Researcher: The target is a DEP domain-containing protein from Ectocarpus: MYSDDLKMDAQDIKEVANRMRRELEIVDRKYRLRTYPSCFVGSDAVQWMIKSGLASDVAGAEALGDLLIDHGVFFHVTRRHMFENRRLFYRFMHDRLED

The starting minibinder is: NENEKKALRVLKEQVEIIFEFAKLIFNGEFDDYKILIRKRRFERATKMVAKYSKSKKAKKIVEILKKGFDILVEMAERLLQ

The two are predicted to dock like this:
């Protein structure tokens, strides 16, 4: 969306989501007194987006992640954060990823 | 020029954000998280228009869109109370 040449339709979103699901480390993670199943880390996803050529910098990666959240691809595990280059936990929306 | 094309695409995105948000409000299909995401996406788009265009027209259009967007945010927040 903010990339000069990138247009994101439903098929592009599905393709990015499938790549993320395959390539990011998705594991159960603990924070304080809770275990969050099947999540990835925001900063890992930002690095992945840049290495994959989907974003040119952190600001572009964060914008892409917010777009993906808005389309229901994944969410912050407690729904308290947008997509950020931090050690925050995100989980894929199960029904969207089965497509 | 290419920067004007980019600014226009971002303006279109701002309109789409507003429209999709209005639909969510009309249908009652929103929560605090959807409001947060819409606010951040709109704010980023505002900065990107300013990055690509120094036009007074672009600035005025963004100001108008922001007023409309802020009304939707206020409406959504009151409905969640």
């Amino acid at each position: 969306m903010y990339s000069d040449d990138l247009k994101m339709d439903a098929q592009d979103i599905k393709e990015v989501a499938n790549r993320m699901r395959r390539e990011l480390e998705i594991v159960d993670r603990k924070y304080r007194l809770r275990t969050y199943p099947s999540c990835f880390v925001g900063s890992d996803a930002v690095q992945w987006m840049i290495k994959s050529g989907l974003a040119s910098d952190v600001a572009g990666a964060e914008a892409l992640g917010d777009l993906l959240i808005d389309h229901g691809v994944f969410f912050h595990v407690t729904r308290r954060h947008m997509f950020e280059n931090r050690r925050l936990f995100y989980r894929f929306m199960h029904d969207r990823l089965e497509d | 020029n290419e920067n004007e094309k980019k600014a226009l695409r971002v303006l279109k995105e701002q309109v789409e954000i507003i429209f999709e948000f209005a639909k969510l409000i009309f249908n009652g299909e929103f929560d605090d998280y959807k409001i947060l995401i819409r606010k951040r996406r709109f704010e980023r788009a505002t900065k990107m228009v300013a990055k690509y265009s120094k036009s007074k027209k672009a600035k005025k259009i963004v100001e108008i869109l922001k007023k409309g967007f802020d009304i939707l945010v206020e409406m959504a927040e009151r409905l969640l109370q």

Modeller: All structures and binding effects here are computed, and none has been tested by experiment.

Researcher: The first mutant changes binder tyrosine 33 to phenylalanine, arginine 40 to methionine and arginine 44 to leucine, all in helix 2. Does it have better predicted affinity than the start?

Modeller: The start has no reliable placement on the target, so the old contacts are unknown. No, predicted affinity is poorer, and the start remains the running best. The mutant cannot be placed reliably either, and no single replacement can be blamed.

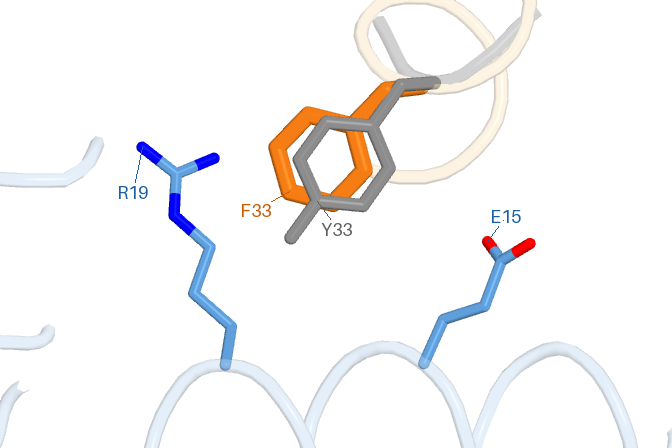
Tyrosine 33 to phenylalanine, with the old binder overlaid on the new pose near target Glu15 and Arg19 (old side chain gray, new orange, target residues blue). These views use one predicted model apiece and draw its polar contacts as dashes; some don't hold up in repeat predictions, and the text doesn't count them.

Researcher: Does changing binder lysine 6 to arginine, in helix 1, improve binding?

Modeller: Its partners, too, are unknown. No, the replacement is predicted to be roughly neutral and is not kept. It preserves the positive charge, and the binder's placement stays uncertain.

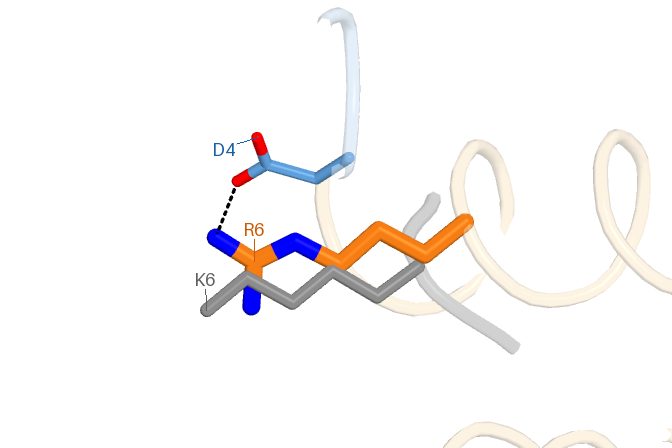
Lysine 6 to arginine, with target Asp4.

Researcher: Where would you sort binder glutamate 13 to isoleucine: stronger binder, weaker binder or no change?

Modeller: Glu13 sits in helix 1, without assignable contacts. The prediction is a stronger binder, which becomes the running best. The complex now has a credible arrangement, with Ile13 against target Leu6 and Lys7. A hydrophobic side chain probably suits the leucine and the lysine's carbon chain better than a carboxylate does.

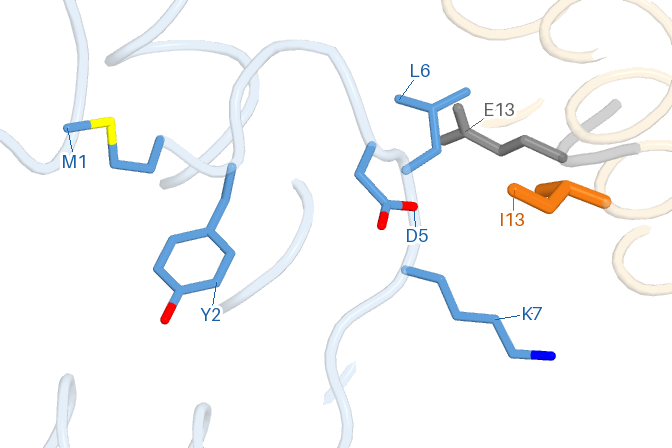
Glutamate 13 to isoleucine, with target residues including Asp5, Leu6 and Lys7.

Researcher: What would you expect from binder arginine 41 to glutamate?

Modeller: From helix 2, Arg41 forms a salt bridge with target Asp70 and a hydrogen bond to the backbone of target Leu6. I would expect much weaker binding, so arginine stays. The mutant no longer docks convincingly, plausibly because it puts a negative charge beside Asp70.

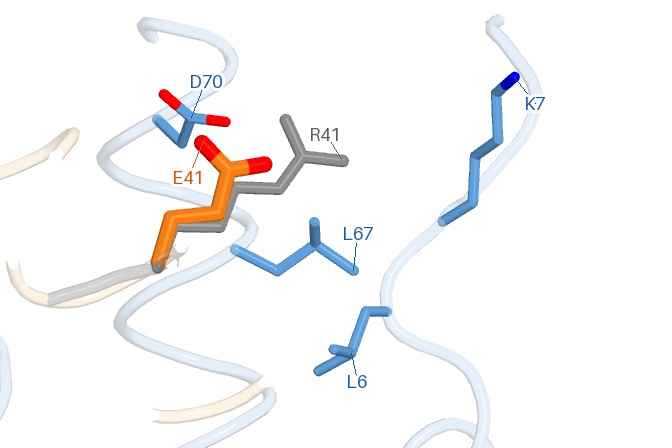
Arginine 41 to glutamate, overlaid on the earlier pose, with target Leu6, Lys7, Leu67 and Asp70.

Researcher: How does changing binder tyrosine 33 to asparagine affect affinity?

Modeller: Tyr33 rests against target Ile69, Phe75 and Arg79, and hydrogen bonds to the backbone of His76 and His81. Predicted affinity falls sharply, and the replacement is dropped. No dependable binding arrangement remains. Asparagine is probably too short to fill the ring's space or reach those backbone groups.

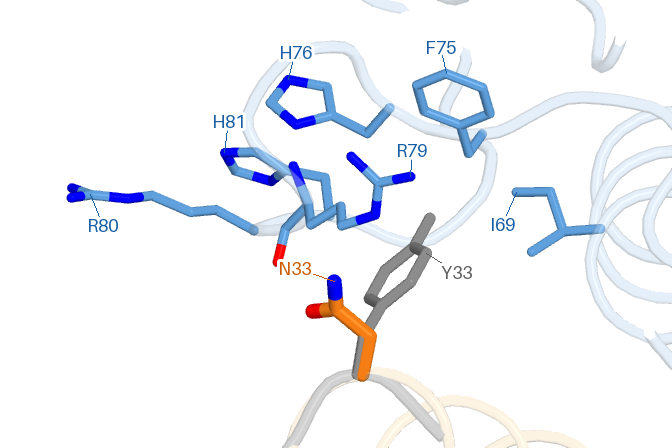
Tyrosine 33 to asparagine, overlaid on the earlier pose, with target residues including Ile69, Phe75, His76 and His81.

Researcher: Does changing binder glutamate 20 to lysine raise, lower or preserve binding?

Modeller: Glu20, in helix 1, has no consistent target partner. The replacement raises predicted binding greatly and joins the running best. Lys20 has no consistent partner in this mutant either, so contacts don't explain the gain. The charge reversal may suit the acidic target site at longer range.

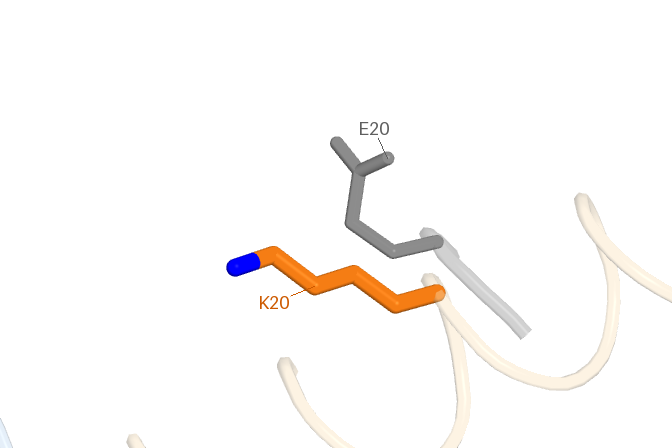
Glutamate 20 to lysine, with no target residue near enough to draw.

Researcher: Does changing binder isoleucine 13 to glycine give better affinity than the running best has?

Modeller: Ile13 lies against target Leu6 and Lys7. No, predicted affinity is far poorer, so isoleucine stays. Gly13 only grazes Leu6. Binder Lys34 gains a salt bridge and backbone hydrogen bond with target Asp70, and binder Arg41 meets target Asp66, but these apparently cannot offset the lost packing. Glycine may also loosen the helix.

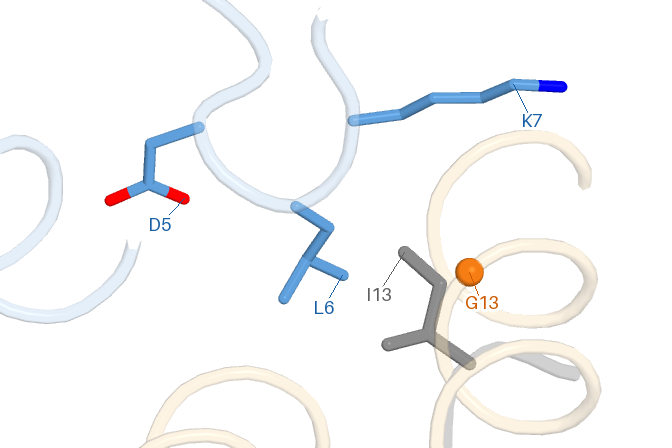
Isoleucine 13 to glycine, with target Asp5, Leu6 and Lys7.

Researcher: Does changing binder methionine 48 to lysine improve binding?

Modeller: Met48, in helix 2, touches target Asp4 and Leu6. No, modelled binding worsens, and the mutant is set aside. Lys48 keeps both contacts and even adds a salt bridge to Asp4. Perhaps holding a charge beside the nonpolar Leu6 costs more than that bridge returns.

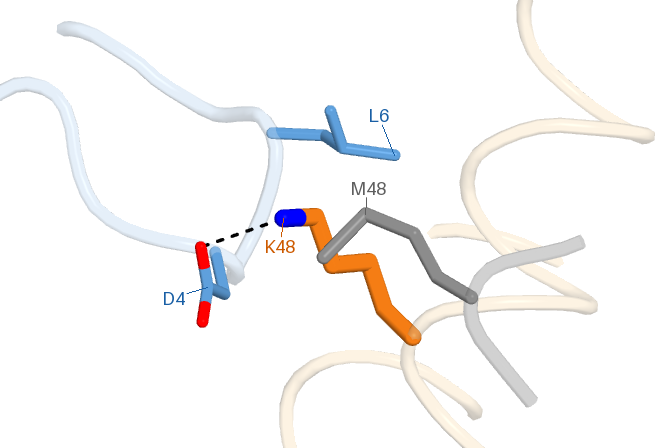
Methionine 48 to lysine, with target Asp4 and Leu6.

Researcher: Is binder isoleucine 37 to methionine a case of stronger binding, weaker binding or no change?

Modeller: Ile37, in helix 2, nestles against target Ile69, Asp70 and Met82. Binding is predicted to be much weaker, so the running best stands. Met37 keeps Ile69 and Met82 but loses Asp70, while binder Tyr33 picks up Met82. A long, flexible chain may fit here less well than a compact, branched one.

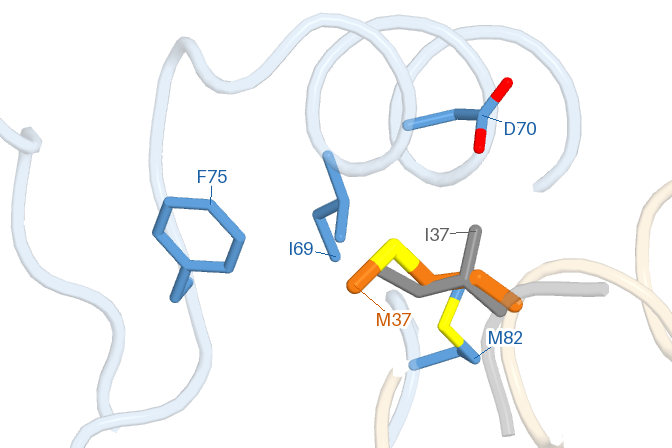
Isoleucine 37 to methionine, with target Ile69, Asp70, Phe75 and Met82.

Researcher: What, if anything, should changing binder isoleucine 13 to aspartate do?

Modeller: This again removes the side chain covering target Leu6 and Lys7. It is expected to weaken binding greatly and is not adopted. The binder loses its well-defined placement. Together with glutamate and glycine, this suggests that position 13 needs nonpolar bulk, even with a target lysine nearby.

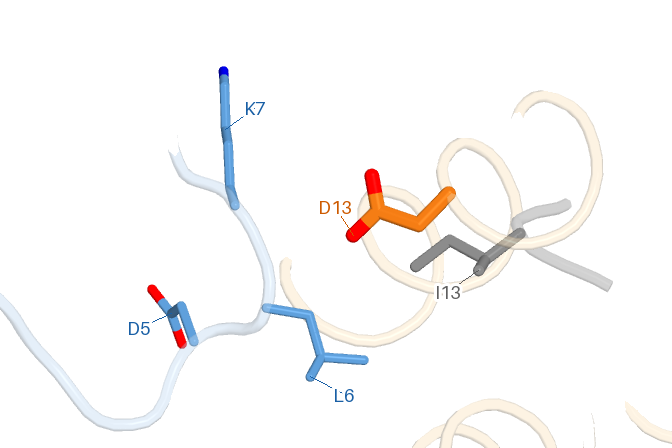
Isoleucine 13 to aspartate, with target Asp5, Leu6 and Lys7.

Researcher: How does affinity respond to changing binder arginine 44 to proline?

Modeller: Arg44 touches target Ala63 and forms a salt bridge with Asp66. Computed affinity drops steeply, so arginine is retained. The mutant has no trustworthy docked position. Proline removes the charge and, lacking a backbone amide hydrogen, probably disturbs helix 2 as well.

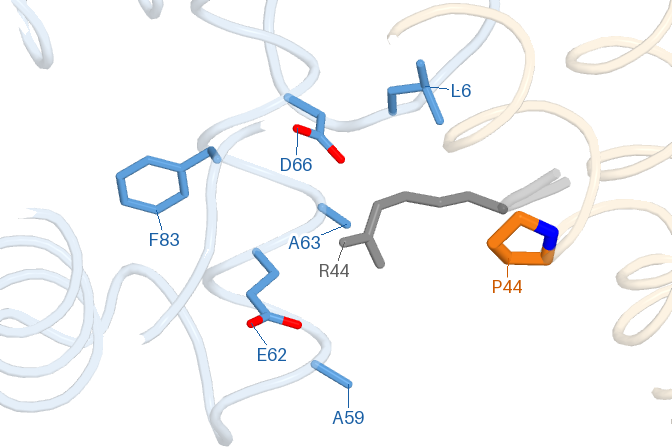
Arginine 44 to proline, with target residues including Leu6, Ala63 and Asp66.

Researcher: Would changing binder glutamate 16 to arginine raise, lower or preserve binding?

Modeller: Glu16, in helix 1, makes a salt bridge with target Lys7. The replacement lowers predicted binding by a wide margin and is discarded. Arg16 puts a positive charge close to Lys7, likely turning attraction into repulsion.

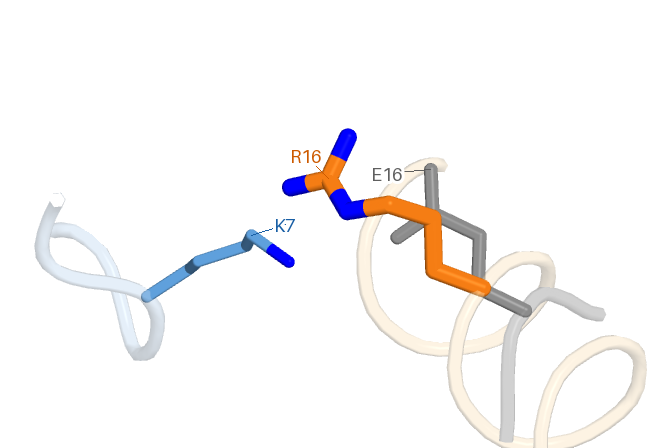
Glutamate 16 to arginine, with target Lys7.

Researcher: Take binder arginine 38 to glutamine, arginine 41 to leucine and methionine 48 to isoleucine together, all in helix 2. Is affinity better than in the running best?

Modeller: Both arginines form salt bridges with target Asp70, Arg41 also bonds to the backbone of target Leu6, and Met48 touches target Asp4 and Leu6. Yes, predicted affinity is better, and all three carry forward. Gln38 hydrogen bonds to Asp70, Leu41 leans on it, and Ile48 keeps methionine's partners. Binder Lys6 now touches target Asp4 and pairs with Asp5, while binder Arg44 reaches Leu6. Better packing may outweigh the lost bridges, but the credit cannot be divided among the replacements.

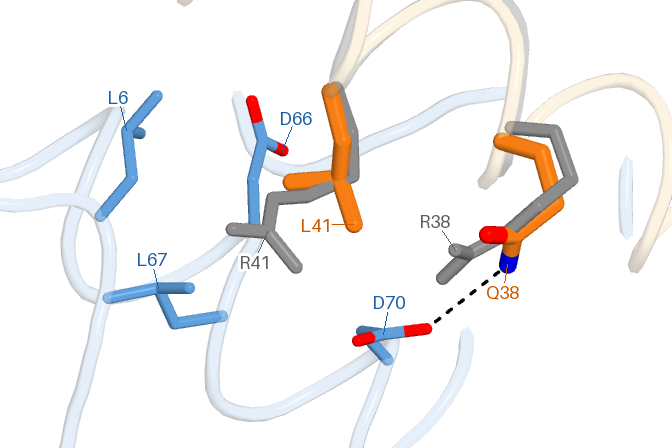
Arginine 41 to leucine and arginine 38 to glutamine, with target Leu6, Asp66, Leu67 and Asp70.

Researcher: Does changing binder lysine 34 to glutamine improve binding?

Modeller: Lys34, in helix 2, has no lasting contact with the target. Yes, modelled binding improves, making this the running best. Gln34 just brushes target Asp70, and binder Tyr52 stops resting against target Asp4, so the contacts offer no clear explanation.

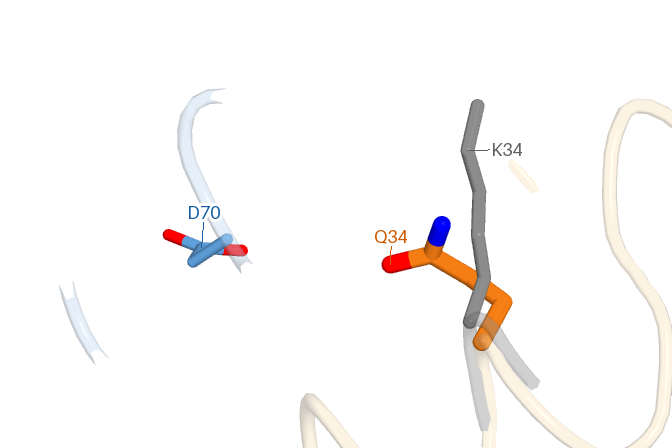
Lysine 34 to glutamine, with target Asp70.

Researcher: Which bin fits binder arginine 44 to isoleucine: stronger, weaker or no change?

Modeller: Arg44 now lies against target Leu6 and Ala63 while bridging to Asp66. The prediction is a much weaker binder, so arginine stays. Ile44 touches the same residues but cannot form the salt bridge, which suggests that the charge pairing is what matters here.

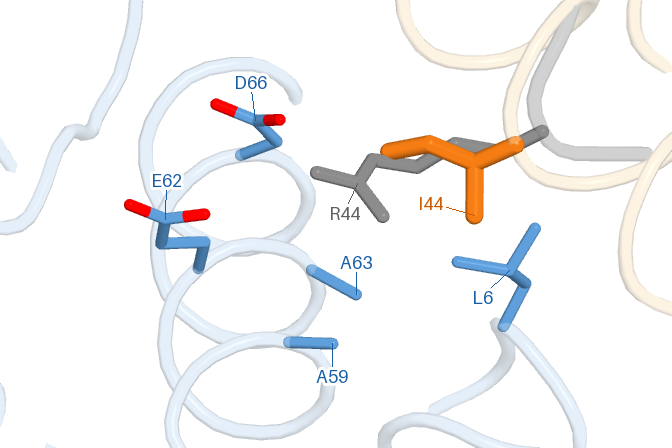
Arginine 44 to isoleucine, with target residues including Leu6, Ala63 and Asp66.

Researcher: What would you expect changing binder isoleucine 37 to threonine to do to binding?

Modeller: Ile37 still meets target Ile69, Asp70 and Met82. Probably nothing: predicted binding is about equal, and isoleucine is kept. Thr37 loses Ile69 but holds Asp70 and Met82, and binder Tyr52 settles back against target Asp4. Threonine branches next to the backbone as isoleucine does, which may be why it is tolerated where methionine is not.

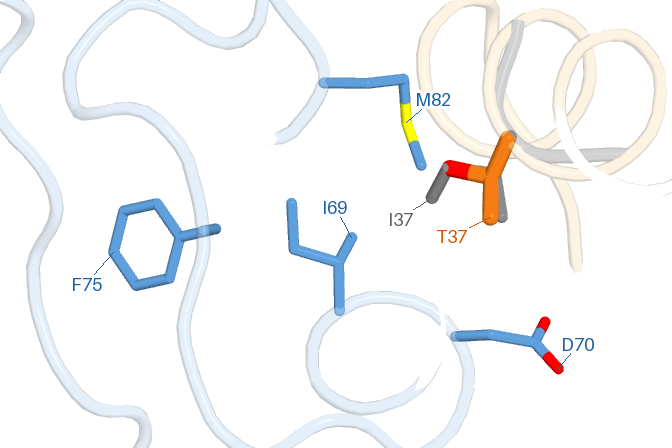
Isoleucine 37 to threonine, with target Ile69, Asp70, Phe75 and Met82.

Researcher: Which design comes out best overall?

Modeller: The one carrying Ile13, Lys20, Gln34, Gln38, Leu41 and Ile48. It has a confidently modelled interface and is predicted to bind far better than the start.

Its sequence is: NENEKKALRVLKIQVEIIFKFAKLIFNGEFDDYQILIQKRLFERATKIVAKYSKSKKAKKIVEILKKGFDILVEMAERLLQ

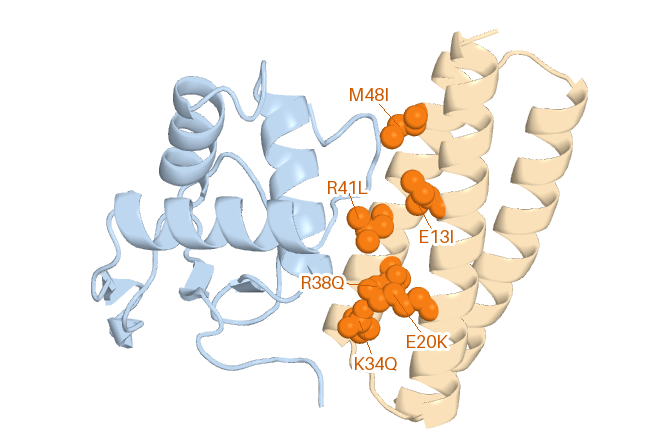
The final complex, with the target pale blue, the binder pale orange and side chains that differ from the start as orange spheres.

Researcher: So what does this target want from a binder?

Modeller: The predictions favor nonpolar cover for target Leu6, from binder Ile13 and a hydrophobic residue at 48. Around target Ile69, Phe75 and Met82, they favor tyrosine at binder position 33, whose hydroxyl can reach the target backbone, and a compact, branched residue at 37.

They also favor specific charge pairs: binder Arg44 with target Asp66, and binder Glu16 with target Lys7. In the final model, binder Arg40 and Lys6 add bridges to target Asp66 and Asp5, respectively, though their worth is not isolated. Binder Lys20 bridges to target Asp70 there, and neutral residues serve at 34, 38 and 41.

The modelled results argue against acids at binder positions 13, 20 and 41, positive charge at 16 or 48, glycine at 13, a short side chain at 33, methionine at 37, and giving up the positive charge at 44.